Side-chain swaps in a nanobody against a DUF2283 protein

The target is a DUF2283 domain-containing protein, and the chain used here may be just one domain of it.

Target sequence: MTKMRHLKGKGKYDYDYINDILFFKVKDREYVRSIEFSNMVFDIDLEDFIVGMQIFEASKFLHIPKMYLKDIPKWNCNFTIKNGIVEINLFFQVSMRNKIIEKNPIIQQPTELPNSQIFIAVPA

The site lies mostly on beta strands, with some adjoining loops. There the target offers hydrophobic side chains (Ile21, Phe23, Val41, Phe56) among acidic ones (Asp14, Asp16, Glu36) and basic ones (Lys12, Lys25). The binder is a 121-residue nanobody, numbered sequentially along the chain, without an antibody scheme.

Starting nanobody: QVQLQESGGGLVQAGGSLRLSCTYSGQLLGVNLIGWFRQAPGKERETVATIRLGGSYTQYADAVKGRFTISRDNAKDTVYLEMNSLKPEDTAVYYCASARYDWRRLVVDNWGQGTQVTVSS

Predicted structure:
Amino acid sequence: MTKMRHLKGKGKYDYDYINDILFFKVKDREYVRSIEFSNMVFDIDLEDFIVGMQIFEASKFLHIPKMYLKDIPKWNCNFTIKNGIVEINLFFQVSMRNKIIEKNPIIQQPTELPNSQIFIAVPA
Amino acid sequence: QVQLQESGGGLVQAGGSLRLSCTYSGQLLGVNLIGWFRQAPGKERETVATIRLGGSYTQYADAVKGRFTISRDNAKDTVYLEMNSLKPEDTAVYYCASARYDWRRLVVDNWGQGTQVTVSS
């Protein structure tokens, strides 16, 4: 029986408006390598935990105008790695014209990362 | 360490074209982004274009959008910069580099030797 490793962490995000790149990171963890899928890059630390994510063409991916990505009041990421598959469950809320719009994209892909559960949130 | 070698620089007239090549080798662990940078005399080195090795996503400086194209050939471990409609302002030493993002900041891990591009009036 493979043990499930867990990481829970406080995160931070940043939006590069000019390049339309949305960055998510666990605070106080450094990544040593990355893996790429489609418009996403997953940052991996020395213990093989996913500790960050970069989303390219973020406004197109989310179908949200760039201006609303400057201020994301709530987000979290849940990464579940099990039996050679990573499932990414990204949740965030965007304020558009004084309304909260929720986005919850879910992505799955093969991976060689060990079984783990990673939860990163802002606010924690 | 990643080693990077540029080629294809030279003298060209304004309005002309050049293609730069960057061959990379060595330890590629953690390398997922290659970029072209340039440095004109008396100026700081600046980003020209970047490409992700896995996803083929590209980014360009405003000054070169529509004129320059970055591409890659993973079978040859080579990244190209196709430069069209060249202007005298494009005169610089062009560097290939491996890089990564630290937040929105592009941080270079390894530089190539550089290749001179000179655009005459």
């Amino acid at each position: 029986m493979t043990k499930m490793r867990h990481l829970k962490g406080k995160g931070k995000y940043d939006y590069d408006y000019i390049n339309d790149i949305l960055f998510f990171k666990v605070k106080d963890r450094e990544y040593v390598r990355s893996i790429e899928f489609s418009n996403m890059v997953f940052d991996i630390d020395l213990e093989d935990f996913i500790v960050g994510m970069q989303i390219f063409e973020a406004s197109k991916f989310l179908h949200i105008p760039k201006m609303y990505l400057k201020d994301i009041p709530k987000w979290n990421c849940n990464f579940t790695i099990k039996n050679g598959i990573v499932e990414i469950n990204l949740f965030f809320q965007v304020s558009m014209r004084n309304k909260i719009i929720e986005k919850n994209p879910i992505i799955q892909q093969p991976t060689e990362l060990p079984n783990s559960q990673i939860f990163i949130a802002v606010p924690a | 360490q990643v080693q990077l070698q540029e080629s294809g620089g030279g003298l060209v007239q304004a309005g002309g074209s050049l293609r730069l090549s960057c061959t990379y080798s060595g330890q590629l662990l953690g390398v997922n982004l290659i970029g072209w940078f340039r440095q004109a005399p008396g100026k700081e080195r600046e980003t020209v274009a970047t490409i992700r090795l896995g996803g083929s996503y590209t980014q360009y400086a405003d000054a070169v959008k529509g004129r320059f194209t970055i591409s890659r050939d993973n079978a040859k471990d080579t990244v190209y910069l196709e430069m069209n409609s060249l202007k005298p302002e494009d005169t610089a030493v062009y560097y290939c580099a491996s890089a990564r993002y630290d937040w929105r900041r592009l941080v270079v891990d390894n530089w190539g030797q550089g290749t001179q591009v000179t655009v005459s009036s």

Every structure and binding outcome described here is computed, not measured. Each mutant is made from, and compared with, the best design so far, which I call the template.

The first mutant combines p.Gly55Asn and p.Tyr57Ser in CDR2 with p.Arg104His in CDR3, and it is predicted to weaken binding. In the template, the Gly55 backbone hydrogen-bonds to target Glu36, and Tyr57 rests on target Ser38, Asn39 and Glu57. Binder Arg104 forms a salt bridge with the target's Asp14, bonds to its Tyr15 backbone and lies against its Asp16 and Phe23. The mutant cannot be placed reliably, so we cannot tell which swap does the harm, and the starting design stays.

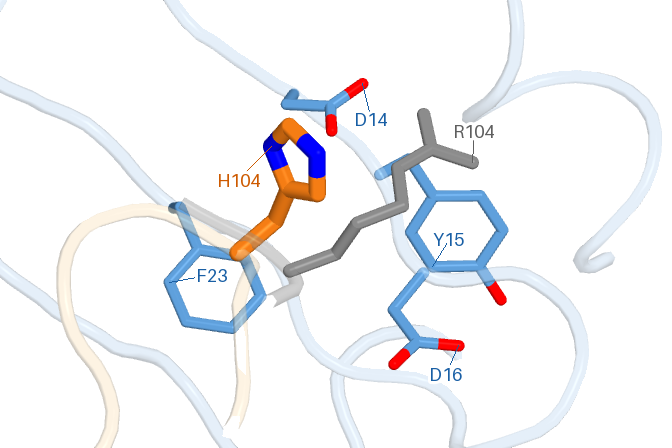
The p.Arg104His swap, with the old side chain gray, the new one orange, and target Asp14, Tyr15, Asp16 and Phe23 blue. In every panel, a dashed line is a polar contact in that particular model; a bond that most other predictions lack is treated as absent in the text.

With p.Arg100Gly, p.Tyr101Glu and p.Asp102Asn, all in CDR3, computed binding goes down. The template's Arg100 only grazes target Tyr31, but Tyr101 makes a backbone hydrogen bond to that residue and covers target Ile21, Phe23 and Phe56. Binder Asp102 pairs with target Lys25. No dependable pose emerges, though putting a carboxylate on a hydrophobic patch while removing a salt bridge is plausibly costly.

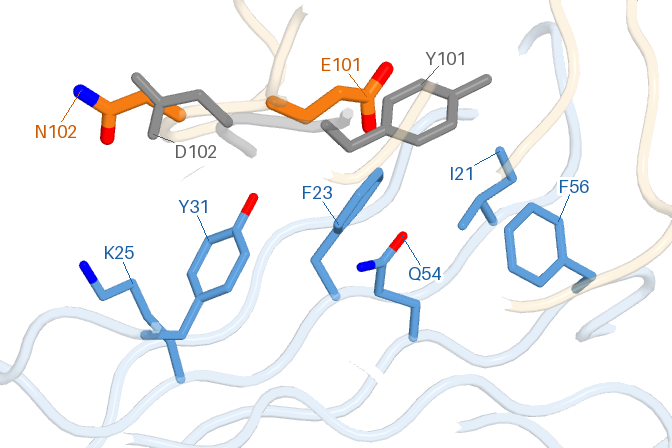
The p.Tyr101Glu and p.Asp102Asn swaps beside target Ile21, Phe23, Lys25, Tyr31 and Phe56.

The CDR2 swap p.Gln59Leu comes out ahead in the prediction and becomes the template. Leucine sits against target Asn19, just as glutamine does. Elsewhere, binder Asn32 gains a hydrogen bond to the target's Ser34 backbone, while binder Tyr57 eases away from target Ser38 and Asn39. These contacts do not clearly explain the gain.

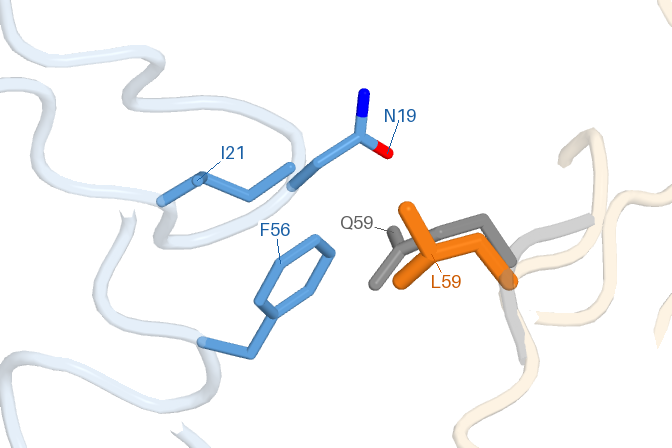
The p.Gln59Leu swap with target Asn19, Ile21 and Phe56.

In CDR3, p.Trp103Leu is predicted to strengthen binding, and it is kept. Tryptophan lies across target Lys12, Tyr13, Asp14, Phe23 and Lys25, and leucine reaches all of these except Tyr13. A phenyl ring and the aliphatic stems of lysines can make a good seat for a nonpolar group, and I infer that leucine fits it more comfortably than the bulky indole.

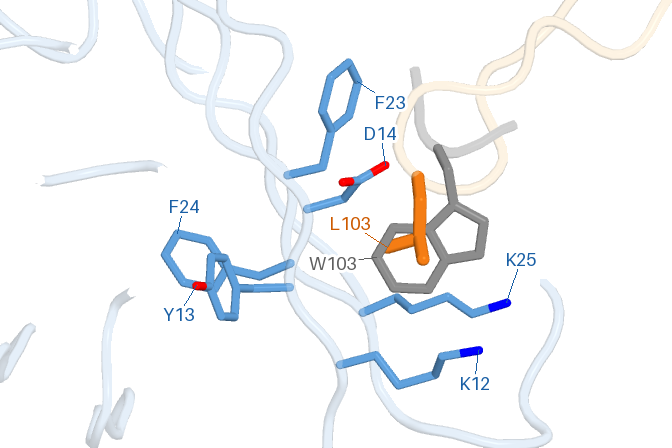
The p.Trp103Leu swap among target Lys12, Tyr13, Asp14, Phe23 and Lys25.

Pairing p.Arg52Leu in CDR2 with p.Leu103Lys in CDR3 sends computed binding down sharply. The template's Arg52 forms a salt bridge with target Glu36 and leans on target Val41 and Phe56, while Leu103 occupies the seat just described. The mutant has no trustworthy pose. A lysine at 103 would bring positive charge close to target Lys12 and Lys25, which makes it a suspect, but this pair does not separate the swaps.

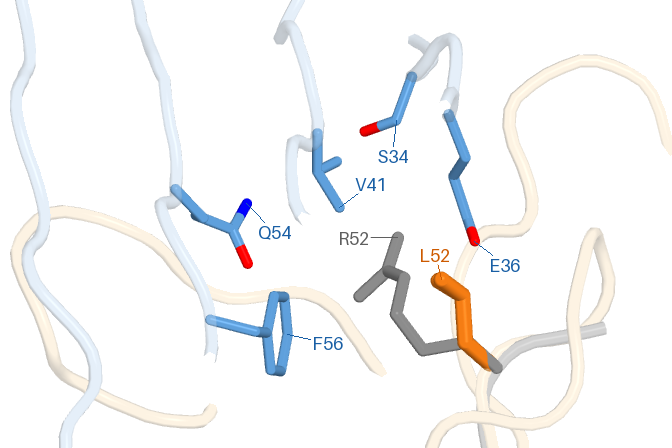
The p.Arg52Leu swap, laid onto the earlier design's pose, with target Glu36, Val41 and Phe56.

The mutant carrying p.Tyr57Arg in CDR2 and p.Asp102Phe in CDR3 is strongly disfavored by the calculation. In the template, Tyr57 lies against the target's Phe56 and Glu57, with some contact to its Asn39, and binder Asp102 pairs with target Lys25. Phenylalanine cannot make that salt bridge, and arginine replaces a flat ring with a flexible, charged chain. Either could matter, and the complex is too uncertain to say which.

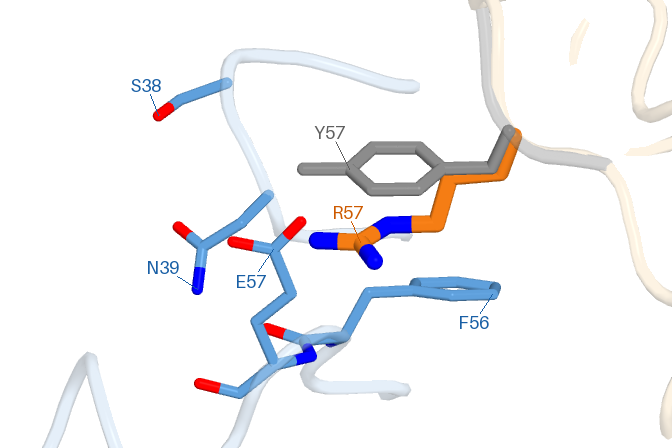
The p.Tyr57Arg swap, laid onto the earlier design's pose, with target Ser38, Asn39, Phe56 and Glu57.

On its own, p.Arg52Asn leaves predicted binding essentially unchanged, and the template stands. Asparagine only brushes target Glu36, giving up the salt bridge and the packing on target Val41 and Phe56. Meanwhile, in CDR1, binder Gly30 gains a main-chain hydrogen bond with target Val32, and binder Asn32 gains bonds to target Tyr31 and Ser34. These may compensate, or the arginine may contribute little overall.

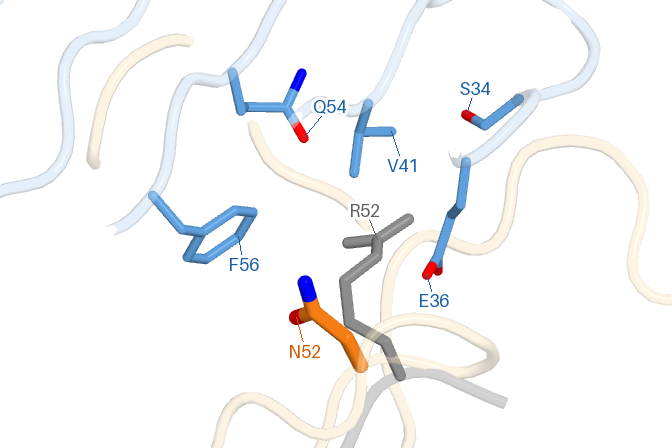
The p.Arg52Asn swap with target Ser34, Glu36, Val41 and Phe56.

When p.Asn32Leu in CDR1 comes with p.Arg104Gly in CDR3, predicted binding is reduced. Binder position 32 trades its hydrogen bond to the target's Ser34 backbone for packing on target Val41. Glycine at 104 reaches target Asp14 through its backbone, but loses the salt bridge, the bond to target Tyr15 and the contact with target Phe23. The missing arginine seems the likelier cause, although its effect is not isolated.

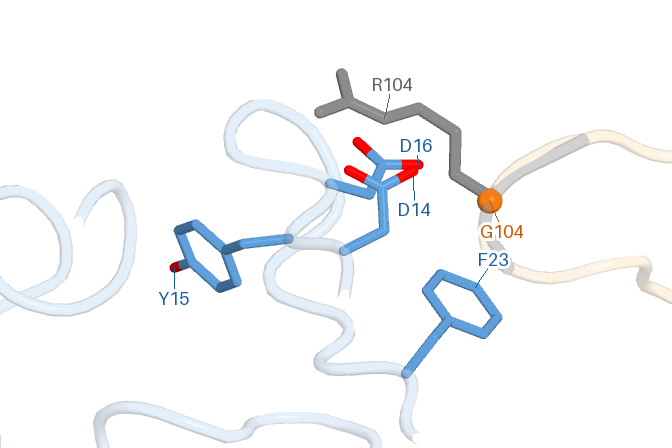
The p.Arg104Gly swap with target Asp14, Tyr15, Asp16 and Phe23.

The single swap p.Leu103Ala comes out far behind in the prediction. Leucine contacts target Lys12, Asp14, Phe23 and Lys25, whereas the alanine mutant finds no convincing placement. Since tryptophan also supports a modelled interface here, the simplest reading is that this seat needs more nonpolar bulk than a methyl group supplies. The template keeps its leucine.

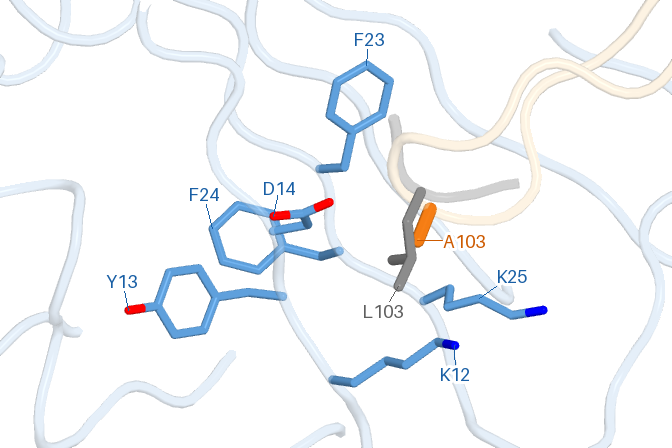
The p.Leu103Ala swap among target Lys12, Asp14, Phe23 and Lys25.

With p.Gly55Arg in CDR2 and p.Tyr101Lys in CDR3, computed binding stays about level, so neither is carried forward. Binder Arg55 retains the backbone bond to target Glu36, and it also lies against target Ser38 and bonds to that residue's backbone. Binder Lys101 does what the template's tyrosine does, contacting target Phe23 and Gln54 and bonding through its backbone to target Tyr31. Binder Asn32 also gains a bond to target Glu36. Lysine's long stem may stand in for the ring, though opposing effects could be cancelling.

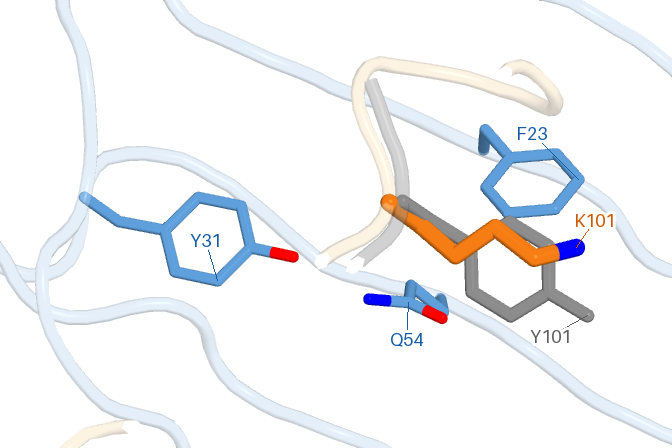
The p.Tyr101Lys swap with target Phe23, Tyr31 and Gln54.

Together, p.Leu29Ser in CDR1 and p.Arg52Leu in CDR2 are favored by the calculation, and both enter the template. Binder Leu29 has no steady contact, and serine only skims target Val32. Leucine at 52 keeps arginine's packing on target Glu36, Val41 and Phe56 without the salt bridge. Binder Gly30 gains a main-chain bond with target Val32, and binder Ser56 bonds to target Glu36 as Gly55 lets go. Leucine plausibly suits this partly hydrophobic patch, but the credit belongs to the pair. Its acceptance here also points to Lys103 as the trouble in the earlier mutant containing p.Arg52Leu.

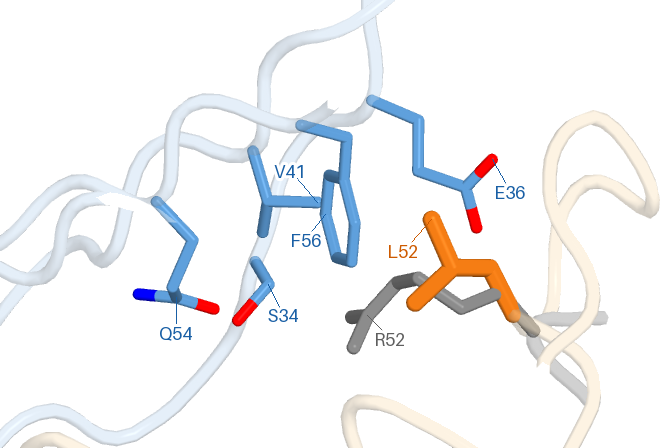
The p.Arg52Leu swap with target Ser34, Glu36, Val41, Gln54 and Phe56.

For the CDR1 swap p.Asn32Ser, predicted binding is improved, making it the new template. Asparagine hydrogen-bonds to target Tyr31 and Ser34, whereas serine settles against target Val41. Binder Gly30 moves its main-chain bond from target Val32 to Ser34, and binder Tyr57 gains a bond to the target's Asn19 backbone. The bonds from binder Ser56 to target Glu36 and from binder Tyr101 to target Tyr31 disappear. Perhaps the smaller side chain lets CDR1 sit better along the target strand.

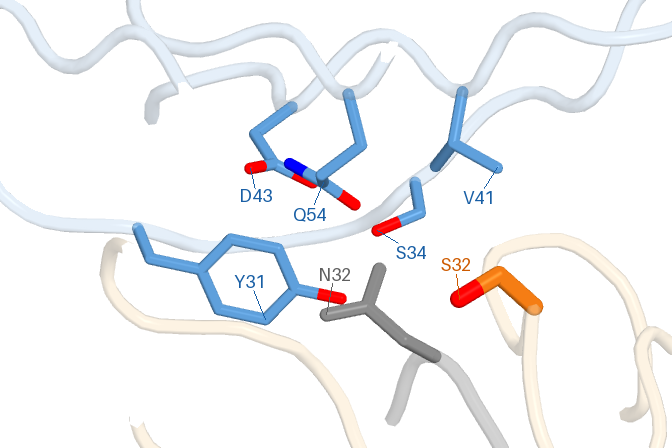
The p.Asn32Ser swap with target Tyr31, Ser34, Val41, Asp43 and Gln54.

Combining p.Leu52Ile in CDR2 with p.Arg100Gly and p.Arg104Ala in CDR3 is predicted to weaken binding greatly. Isoleucine holds target Val41 and Phe56 but misses Glu36. Glycine at 100 gives up most of arginine's packing on target Tyr31. Alanine at 104 still meets target Asp14 and Phe23, but without the salt bridge or the bond to target Tyr15. Binder Gly30, Ser32 and Gly54 also lose contacts, and gains at Ser56, Tyr101 and Leu103 evidently do not make up the difference. No single swap can be assigned the loss.

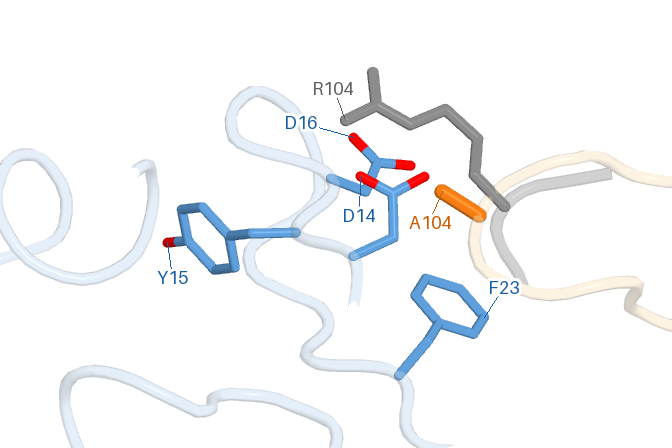
The p.Arg104Ala swap with target Asp14, Tyr15, Asp16 and Phe23.

Made alone, p.Arg104Ile comes out behind in the prediction, so arginine stays. Isoleucine lies against target Asp14, Asp16 and Phe23 and bonds to Asp14 through its backbone, but the salt bridge and the bond to target Tyr15 are gone. Contacts in CDR1 and CDR2 also rearrange, with binder Gly30 returning to target Val32. Because local packing survives, I infer that arginine's charge and hydrogen-bond donors are what this acidic corner rewards.

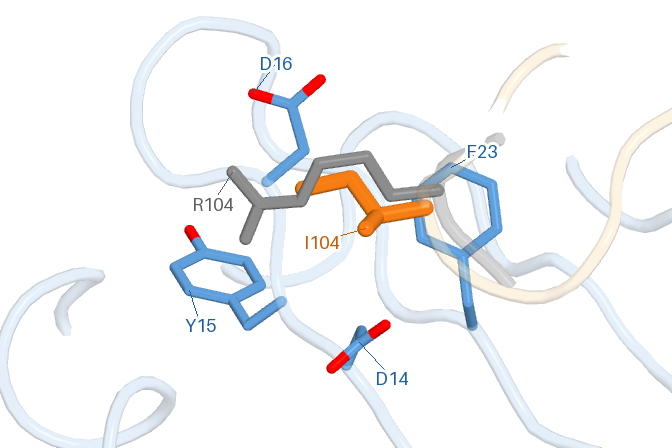
The p.Arg104Ile swap with target Asp14, Tyr15, Asp16 and Phe23.

With p.Gly30Ser in CDR1, p.Thr58Ile in CDR2 and p.Asp109Tyr in CDR3, computed binding goes up, and all three are kept. Serine at 30 gives up glycine's main-chain bond with target Ser34 and lightly touches target Tyr31 and Val32. Binder position 58 has no steady contact before or after, and 109 goes from none to grazing target Tyr31. Elsewhere, the binder's Leu53 backbone and its Ser56 backbone and side chain gain bonds to target Glu36, while binder Ser32 leaves target Val41 and binder Tyr57 loses its bond to target Asn19. The benefit may be indirect, through loop shape, and cannot be divided among the swaps.

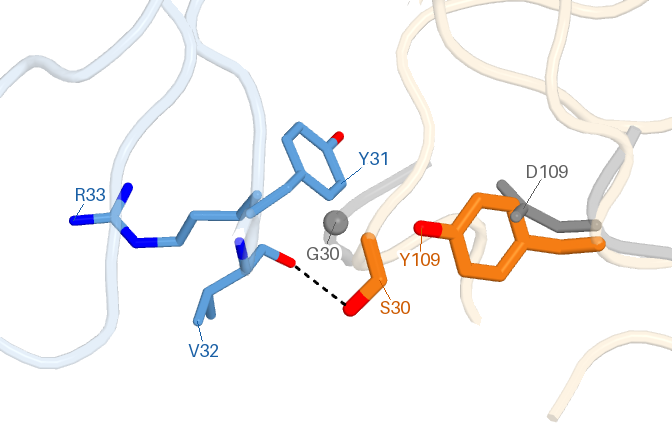
The p.Gly30Ser and p.Asp109Tyr swaps, with the old binder laid onto the new pose, beside target Tyr31, Val32 and Arg33.

That mutant is the best design overall, far ahead of the start in the prediction and with a confidently modelled interface. It carries p.Leu29Ser, p.Gly30Ser, p.Asn32Ser, p.Arg52Leu, p.Thr58Ile, p.Gln59Leu, p.Trp103Leu and p.Asp109Tyr.

Final nanobody: QVQLQESGGGLVQAGGSLRLSCTYSGQLSSVSLIGWFRQAPGKERETVATILLGGSYILYADAVKGRFTISRDNAKDTVYLEMNSLKPEDTAVYYCASARYDLRRLVVYNWGQGTQVTVSS

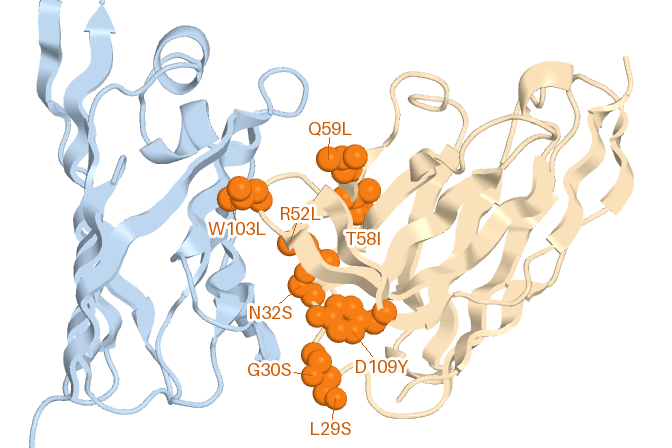
The whole final complex, with the target pale blue, the binder pale orange, and side chains that differ from the start as orange spheres.

The predictions favor a binder that grips this target mainly through CDR3 and CDR2. In CDR3 they favor arginine at 104 against target Asp14, and a medium-sized hydrophobic side chain, leucine, at 103 among target Lys12, Phe23 and Lys25. Alongside these, binder Asp102 pairs with target Lys25, Arg100 rests on target Tyr31, and Tyr101 covers target Phe23, Gln54 and Phe56. None of those three is tested alone, and lysine appears tolerable at 101.

In CDR2, the favored arrangement has binder residues 53 to 56 gathered around target Glu36, offering backbone hydrogen bonds and the Ser56 hydroxyl, with binder Tyr57 on target Phe56 and Glu57. Binder position 52 needs no positive charge, and leucine there fits against target Val41 and Phe56. Leucine at 59, beside target Asn19, and a small serine at 32 in CDR1 each improve predicted binding on their own. The calculations most clearly disfavor shrinking 103 to alanine and replacing Arg104. With less certainty, because the evidence comes from combined swaps, they also argue against lysine at 103, glutamate at 101, and giving up the binder's Tyr57 or Asp102.